Target, a DUF4348 domain-containing protein from Prolixibacter: MGLLWLGLPGCHTKKEAVNASKTGQEETVTTKSKNKTVEDFDQFYNRFHADSTFQMSRLRFPIEGASVDVDGTEKWTKQNWLIMKTKIYDIDTTQYKVTYHKTPTEFTQHVWLPDTGFSSQIRFELVGKKWYLVYCLDENL

Starting nanobody, numbered sequentially along its chain: QLQLVESGGGLVQAGGSMRLSCAASRNIRNNLVGWHRQAPGKQRELVAKILSTRTDYADSVKGRFTISRDNTKNTVYLQMNSLKVEDTAVYYCAAGTPYNQDPYWGQGTQVTVSS

A model of the two together, with the target as the first chain:
């Protein structure tokens, strides 16, 4: 792994293939069957970080949480959202501490800097048959 | 999208001082922010970085340059003192998050130090 972008231009590649989450079950707008094509979280999560248009479509506004600092609080909007490209598994743990927890219907992740007021908490939830980002709390207190 | 706009560059005599500003289109207090520079014919290099309250500097500028943040203005500064001709470069601001290894870059501001 190269140095951080703030050291040398040895950043990670971003050529992640959009996964083949199309498992022969093509998405169809007309499928109201029940059955099931409940979206697989890992395939969703990979695509979420690889495709910014897809990411924006899976932000469930109004997102709970906010961007909070010592001067105030700002709710999330489409205009102030910063695109995420790095999965929690790939965050640089020489600088950040991370934890995450997965259940059949929720995925939570937490990133923070020790000895600072920085933290970022995100929750994804299965809503119906699709996964959405529903909560994001960024703090720098 | 986050937009960064550098300002404050220009012509200065060696030994002089100059302050660069990096204004962000939104709150960047939770971002890792750095100043880089690129001299003609050279690779872009990190000059200073700030992460929350932690700062770090390239050896070539340590003791002469200070990076700082204004909590109220979405702005990061680079105070440059005791300037040398070797400091002549285009200076760029970059800001990143843990969730994106490609930082956002400003367009750069030229600093020219004359002897």
């Amino acid at each position: 792994m190269g140095l951080l972008w703030l050291g040398l231009p040895g950043c990670h590649t971003k050529k992640e293939a959009v996964n083949a989450s199309k498992t022969g079950q093509e998405e169809t707008v007309t499928t109201k069957s029940k059955n099931k094509t409940v979206e697989d979280f890992d395939q969703f999560y990979n695509r979420f970080h690889a495709d910014s248009t897809f990411q924006m479509s899976r932000l469930r506004f109004p997102i709970e949480g906010a961007s909070v600092d010592v001067d105030g609080t700002e709710k999330w909007t489409k205009q102030n959202w910063l695109i995420m490209k790095t999965k929690i598994y790939d965050i640089d743990t020489t600088q950040y501490k991370v934890t995450y927890h997965k259940t059949p219907t929720e995925f939570t992740q937490h990133v923070w800097l020790p000895d600072t007021g920085f933290s970022s908490q995100i929750r994804f939830e299965l809503v119906g048959k699709k996964w959405y980002l529903v909560y994001c709390l960024d703090e720098n207190l | 999208q986050l937009q960064l706009v550098e300002s404050g560059g220009g012509l200065v005599q060696a030994g002089g001082s100059m302050r660069l500003s990096c204004a962000a289109s939104r709150n960047i207090r939770n971002n890792l922010v750095g100043w880089h520079r690129q001299a003609p014919g050279k690779q872009r290099e990190l000059v200073a970085k700030i992460l929350s309250t932690r700062t770090d500097y390239a050896d070539s500028v340590k003791g002469r340059f200070t990076i700082s943040r204004d909590n109220t203005k979405n702005t990061v500064y680079l105070q440059m003192n005791s300037l040398k001709v070797e400091d002549t470069a285009v200076y760029y601001c970059a800001a990143g998050t843990p969730y994106n290894q490609d930082p956002y870059w400003g367009q750069g501001t030229q600093v020219t130090v004359s002897s």

All structures and binding effects described here are computed predictions, not laboratory measurements.

## Variant 1: Gln101Pro

Gln101, in the binder's CDR3, only grazes target Trp5, Thr86 and Asp90. In this binder, Gln101Pro does not appreciably alter predicted binding. The proline makes only slight contact too, and the pose shifts, trading binder Arg26's contacts for others that may compensate. The starting sequence remains the working design.

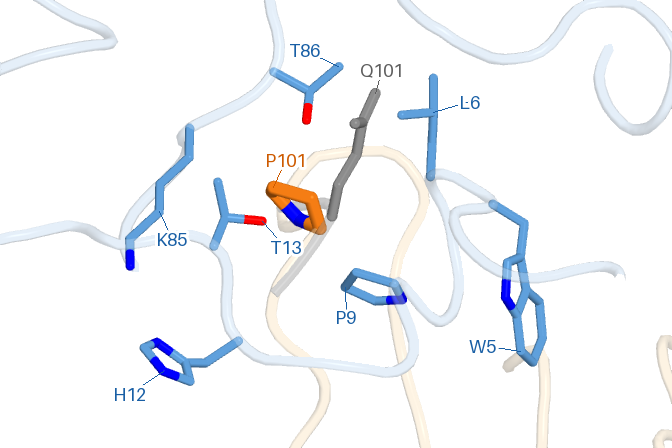
Gln101Pro, with the old side chain gray, the new one orange and target residues, including Trp5, Lys85 and Thr86, blue. Each close-up shows one of several predicted models, with close polar atoms joined by dashes; the text counts only contacts that most of the models share.

## Variant 2: Ala95Val

Ala95 in CDR3 lightly brushes target Trp5. Ala95Val leaves modelled binding to the target essentially unchanged and is not kept. Valine finds no consistent partner, which suggests that its extra bulk adds little to the interface.

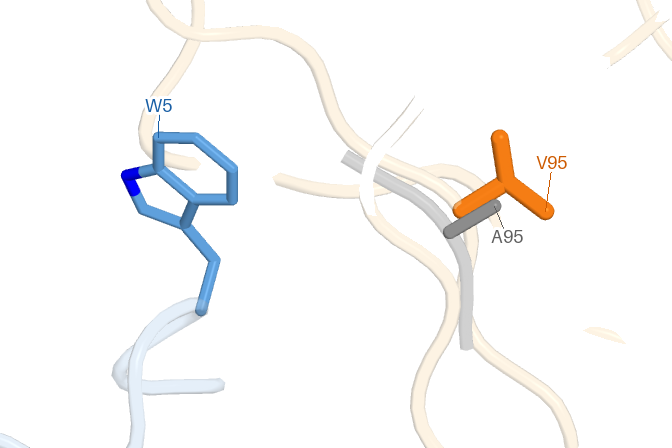
Ala95Val beside target Trp5.

## Variant 3: Tyr99Phe

Tyr99 in CDR3 sits among target Met84, Ile91, Val111, Ser120 and Ile122. It hydrogen-bonds to Ser120, and its backbone pairs with target Lys85 and Thr86. With Tyr99Phe, predicted affinity decreases relative to the working design.

The backbone pairing survives, but contact with target Ser120 and Ile122 disappears, and binder Arg26 loses its contacts as the pose shifts. A rigid aromatic ring may fit this pocket less well without a hydroxyl to anchor it. Tyrosine stays.

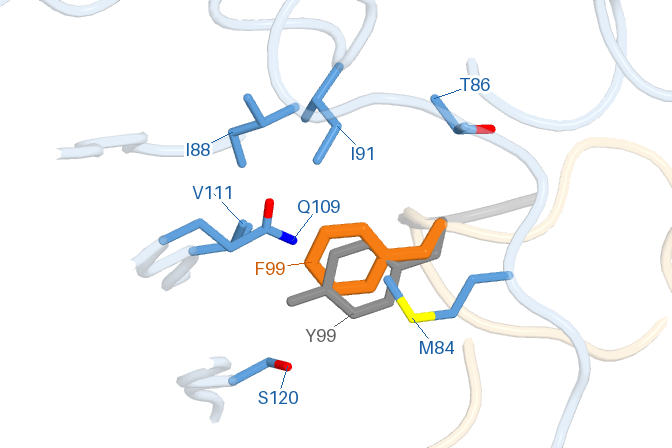
Tyr99Phe among target residues including Met84, Ile91, Val111 and Ser120.

## Variant 4: Asn31Phe

Asn31 in CDR1 scarcely reaches target Leu82. In the Asn31Phe variant, predicted recognition of the target is better. The ring rests against Leu82, while binder Tyr104 leaves that residue and binder Gln101 gains a backbone hydrogen bond to target Thr86. A nonpolar ring probably covers the leucine better than a small polar amide can. Asn31Phe enters the working design.

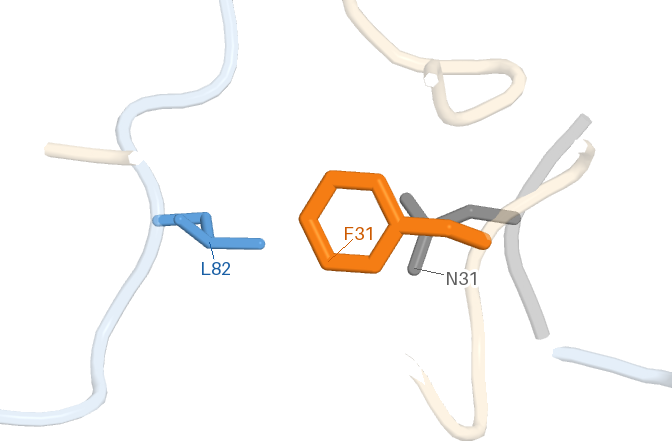
Asn31Phe beside target Leu82.

## Variant 5: Gln101Pro with Phe31 present

Binder Gln101 now lies against target Thr86, and its backbone hydrogen-bonds to target Gly2 and Thr86. In this binder, Gln101Pro reduces predicted binding and is set aside.

Both bonds vanish, leaving only glancing contact with target Lys85 and Thr86. Proline has no backbone NH and restricts the loop's shape, which likely matters more now that this position is engaged. A mutation that is neutral in one background can be costly in another.

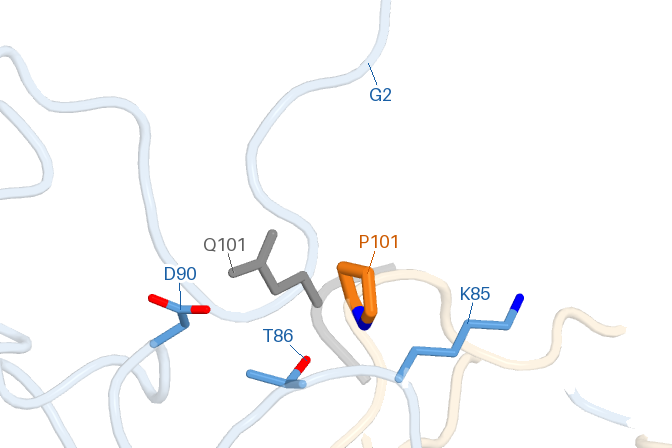
Gln101Pro with target Gly2, Lys85, Thr86 and Asp90.

## Variant 6: Gly96Pro

Gly96 in CDR3 makes marginal contact with target Trp5. Gly96Pro is predicted to weaken binding to the target. Proline does press against Trp5, but the pose moves, and framework residues His36 and Leu46 lose contacts along target Trp5, Leu6 and Gly7. The loop may need glycine's backbone freedom, and the working design retains it.

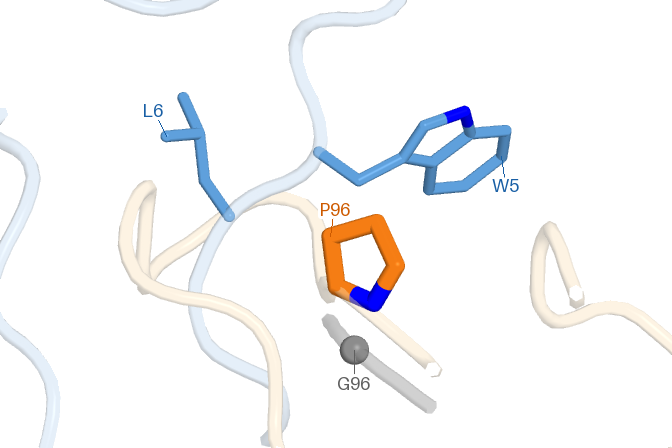
Gly96Pro near target Trp5 and Leu6.

## Variant 7: Arg26Lys

Arg26 in CDR1 hydrogen-bonds to the backbone of target Asn80 and leans on target Leu82. With Arg26Lys, computed affinity falls relative to the working design. Lysine keeps the charge but loses the bond and only skims target Gln79 and Leu82. Arginine's reach and hydrogen-bonding geometry seem to matter more than charge alone, and it stays.

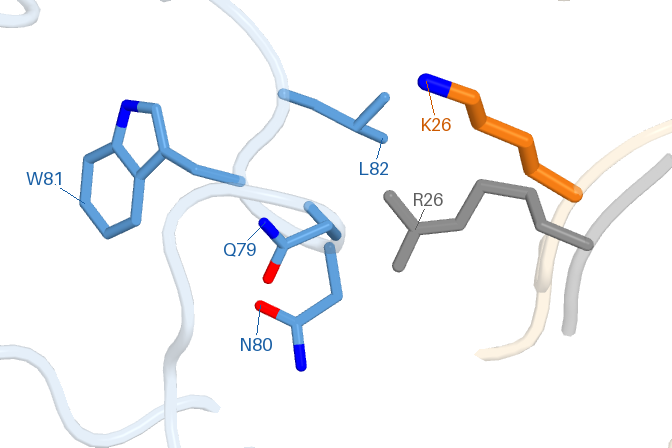
Arg26Lys with target Gln79, Asn80, Trp81 and Leu82.

## Variant 8: Asn100Tyr

Asn100 in CDR3 rests on target Lys85, with a backbone hydrogen bond to target Thr86. In the Asn100Tyr variant, predicted recognition is far poorer, and the mutation is dropped. No reliable binding arrangement emerges, so new contacts cannot be assigned. The large ring may disturb the loop where it runs along the target backbone.

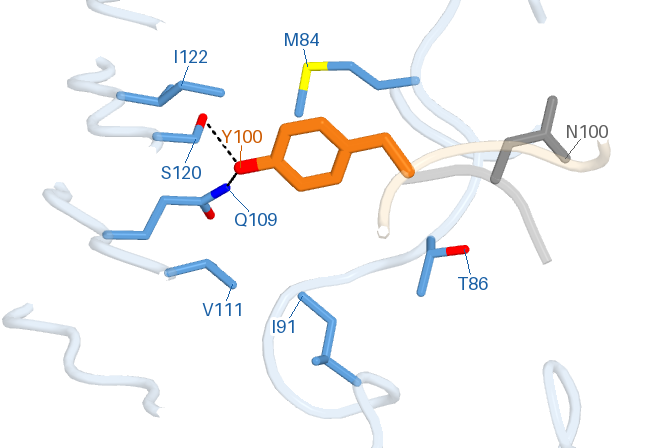
Asn100Tyr with target residues including Met84, Thr86, Ile91 and Val111.

## Variant 9: Leu32Ile

Leu32 in CDR1 is just within reach of target Trp5 and Tyr96. In this binder, Leu32Ile makes little difference to expected binding. Isoleucine sits more snugly against both and also meets target Leu6. CDR3 gains hydrogen bonds, while binder Ser52 loses one to target Asn140. Gains and losses may cancel, and leucine stays.

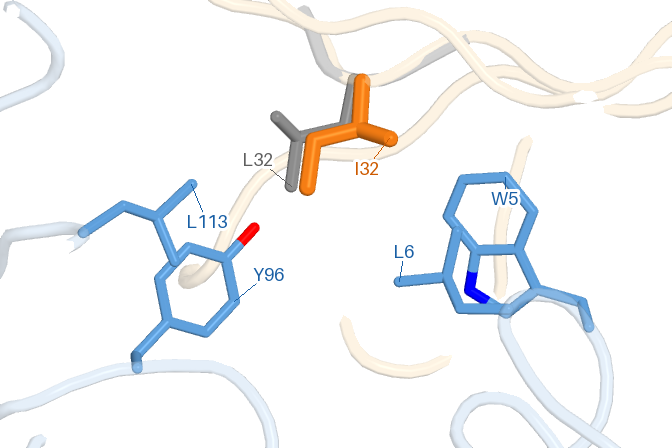
Leu32Ile with target Trp5, Leu6, Tyr96 and Leu113.

## Variant 10: Phe31Tyr

Binder Phe31 covers target Leu82. Phe31Tyr weakens modelled binding to the target and is not adopted. Tyrosine still meets Leu82, but binder Arg26 no longer does. The hydroxyl gains no hydrogen bond to the target and may be unfavorable beside this nonpolar patch.

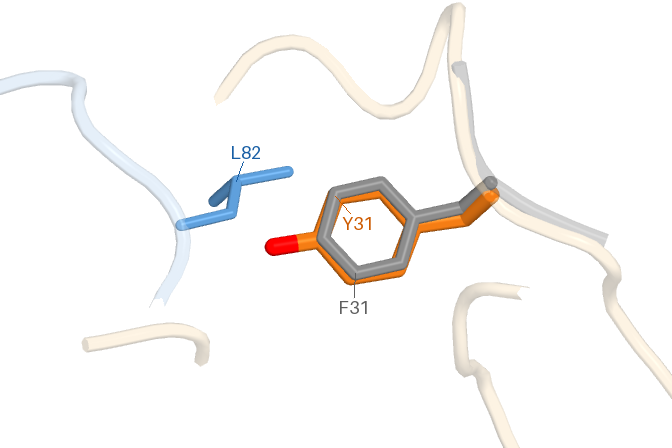
Phe31Tyr beside target Leu82.

## Variant 11: Leu32Pro

Binder Leu32 still has only faint contact with target Trp5 and Tyr96. With Leu32Pro, predicted affinity roughly matches that of the working design, which stays as it is. Proline settles on target Leu6 and the pose shifts, with binder Asn27 replacing binder Arg29 at target Asp69 and Asn140. CDR1 appears able to compensate by rearranging.

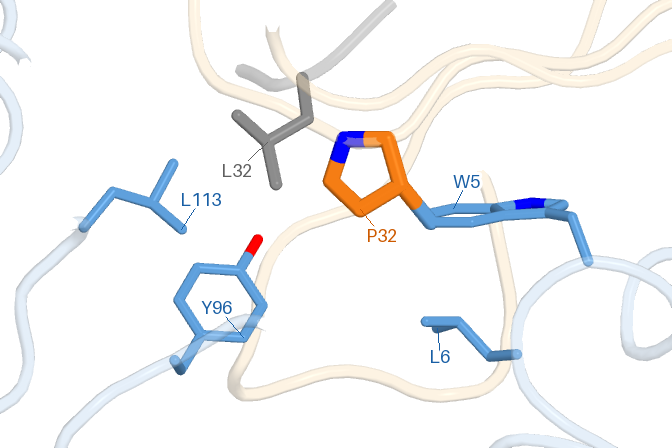
Leu32Pro with target Trp5, Leu6, Tyr96 and Leu113.

## Variant 12: Tyr99Leu

Binder Tyr99 occupies the pocket lined by target Met84, Ile91, Val111 and Ile122, hydrogen-bonding to target Ser120. In the Tyr99Leu variant, computed recognition of the target is better.

Leucine gives up that bond and the Ile91 contact, but keeps the other packing and the backbone pairing with target Lys85 and Thr86. The pose shifts, bringing binder Leu32 onto target Phe118 and binder Leu51 onto target Thr116. The hydroxyl is thus dispensable. Unlike phenylalanine in the earlier background, leucine stays against Ser120 and Ile122, suggesting that shape matters more. Tyr99Leu joins the working design.

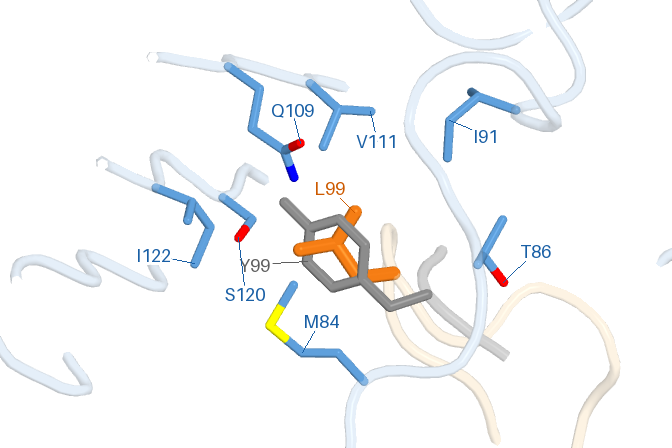
Tyr99Leu among target residues including Met84, Val111, Ser120 and Ile122.

## Variant 13: Asn100Leu

Binder Asn100 now hydrogen-bonds to the backbone of target Ile83 while resting on target Lys85. In this binder, Asn100Leu sharply reduces predicted binding and is discarded. As with tyrosine here, the complex cannot be placed with confidence. Leucine is close to asparagine in size, so loss of the polar amide is a likelier shared cause than bulk.

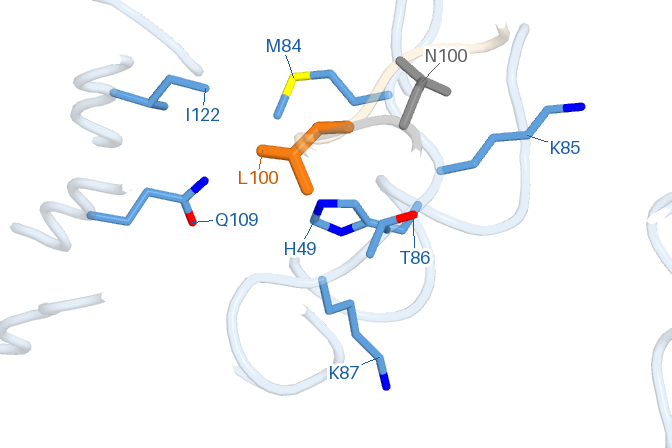
Asn100Leu with target residues including Met84, Lys85 and Thr86.

## Variant 14: Phe31Ile

Binder Phe31 continues to lie against target Leu82. Phe31Ile is predicted to weaken binding greatly, so phenylalanine stays. Isoleucine still contacts Leu82, though binder Pro98 leaves target Ser119 and binder Gln101 leaves target Tyr96. A branched side chain may substitute poorly for a flat ring, but the contacts do not explain so large a drop.

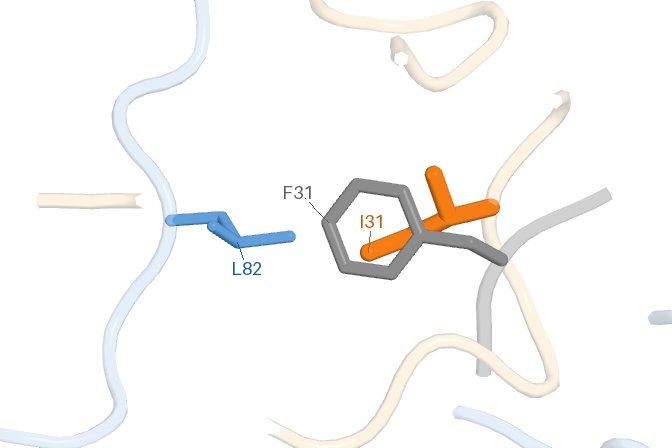
Phe31Ile beside target Leu82.

## Variant 15: Thr97Leu

Thr97 in CDR3 grazes target Leu82 and Phe118. With Thr97Leu, expected affinity falls far below that of the working design. Leucine engages Phe118, but the binder shifts. Despite new packing elsewhere, binder Arg29 loses contacts with target Asp69 and Asn140, and binder Asn30 loses its hydrogen bond to target Ser67. The larger side chain may push CDR1 out of position. Threonine is retained.

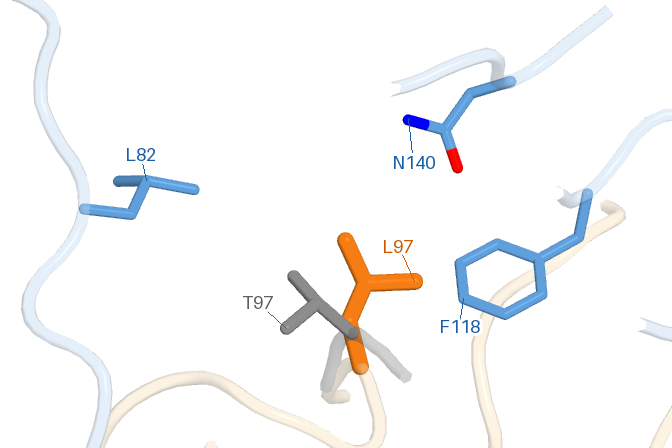
Thr97Leu with target Leu82, Phe118 and Asn140.

## Variant 16: Leu32Phe

Binder Leu32 now nestles against target Trp5 and Phe118. In the Leu32Phe variant, modelled recognition is far poorer, and the mutation is not kept. The ring lies on target Gly7 instead, and the pose shifts, with CDR2 exchanging packing at target Thr116 and Asn140 for contacts at Leu113 and Pro114. Phenylalanine is probably too bulky for a site that earlier accepts isoleucine and proline.

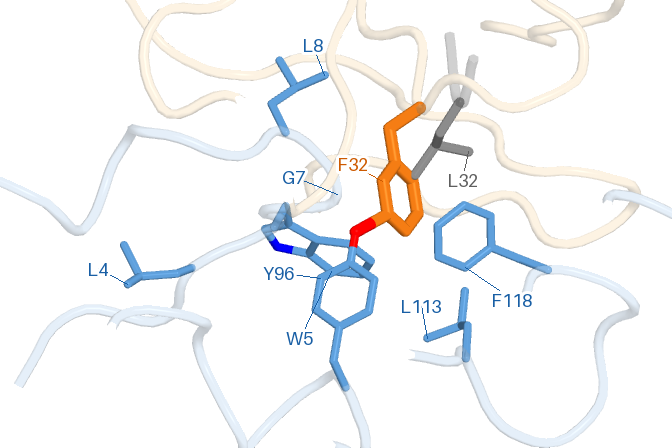
Leu32Phe with target residues including Trp5, Gly7, Leu113 and Phe118.

## What this target wants from a binder

The best design overall, Asn31Phe/Tyr99Leu: QLQLVESGGGLVQAGGSMRLSCAASRNIRNFLVGWHRQAPGKQRELVAKILSTRTDYADSVKGRFTISRDNTKNTVYLQMNSLKVEDTAVYYCAAGTPLNQDPYWGQGTQVTVSS

It is predicted to bind far better than the starting nanobody, with moderate confidence in the modelled interface.

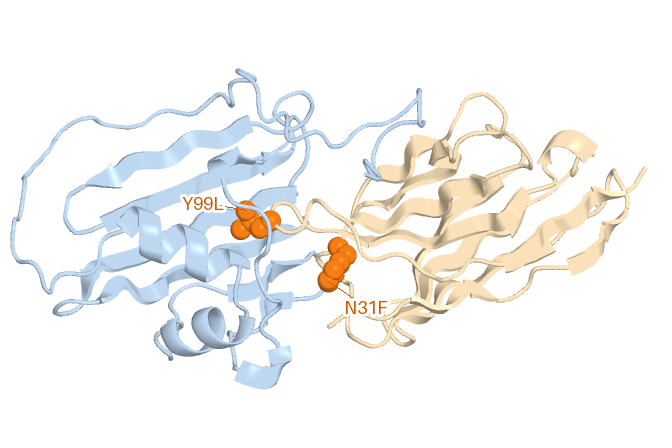
The final complex, with the target pale blue, the binder pale orange and the Asn31Phe/Tyr99Leu side chains as orange spheres.

The predictions favor an interface centered on CDR3. Binder Pro98 lies against target Tyr96, Val111 and Phe118, and position 99 fills the pocket at target Met84, Val111, Ser120 and Ile122, where leucine does better than either aromatic tried. Backbone bonds from this loop to target Lys85 and Thr86 appear worth preserving, as do the small polar Asn100 and the neighboring Gln101 of the binder.

In CDR1, the predictions favor phenylalanine at 31 against target Leu82, ahead of asparagine, tyrosine or isoleucine, and a modestly sized aliphatic residue at 32. Binder Arg29, Asn30 and Ser52 add hydrogen bonds around target Ser67 and Asn140. Arginine is preferred to lysine at binder position 26, although it is not among the final design's main contacts.

The models argue against proline at binder positions 96 and, once it is engaged, 101. The steepest predicted losses come from isoleucine at 31, phenylalanine at 32, leucine at 97, and leucine or tyrosine at 100. Closer packing at one residue is not enough, so each mutation is best judged by what happens across the whole interface.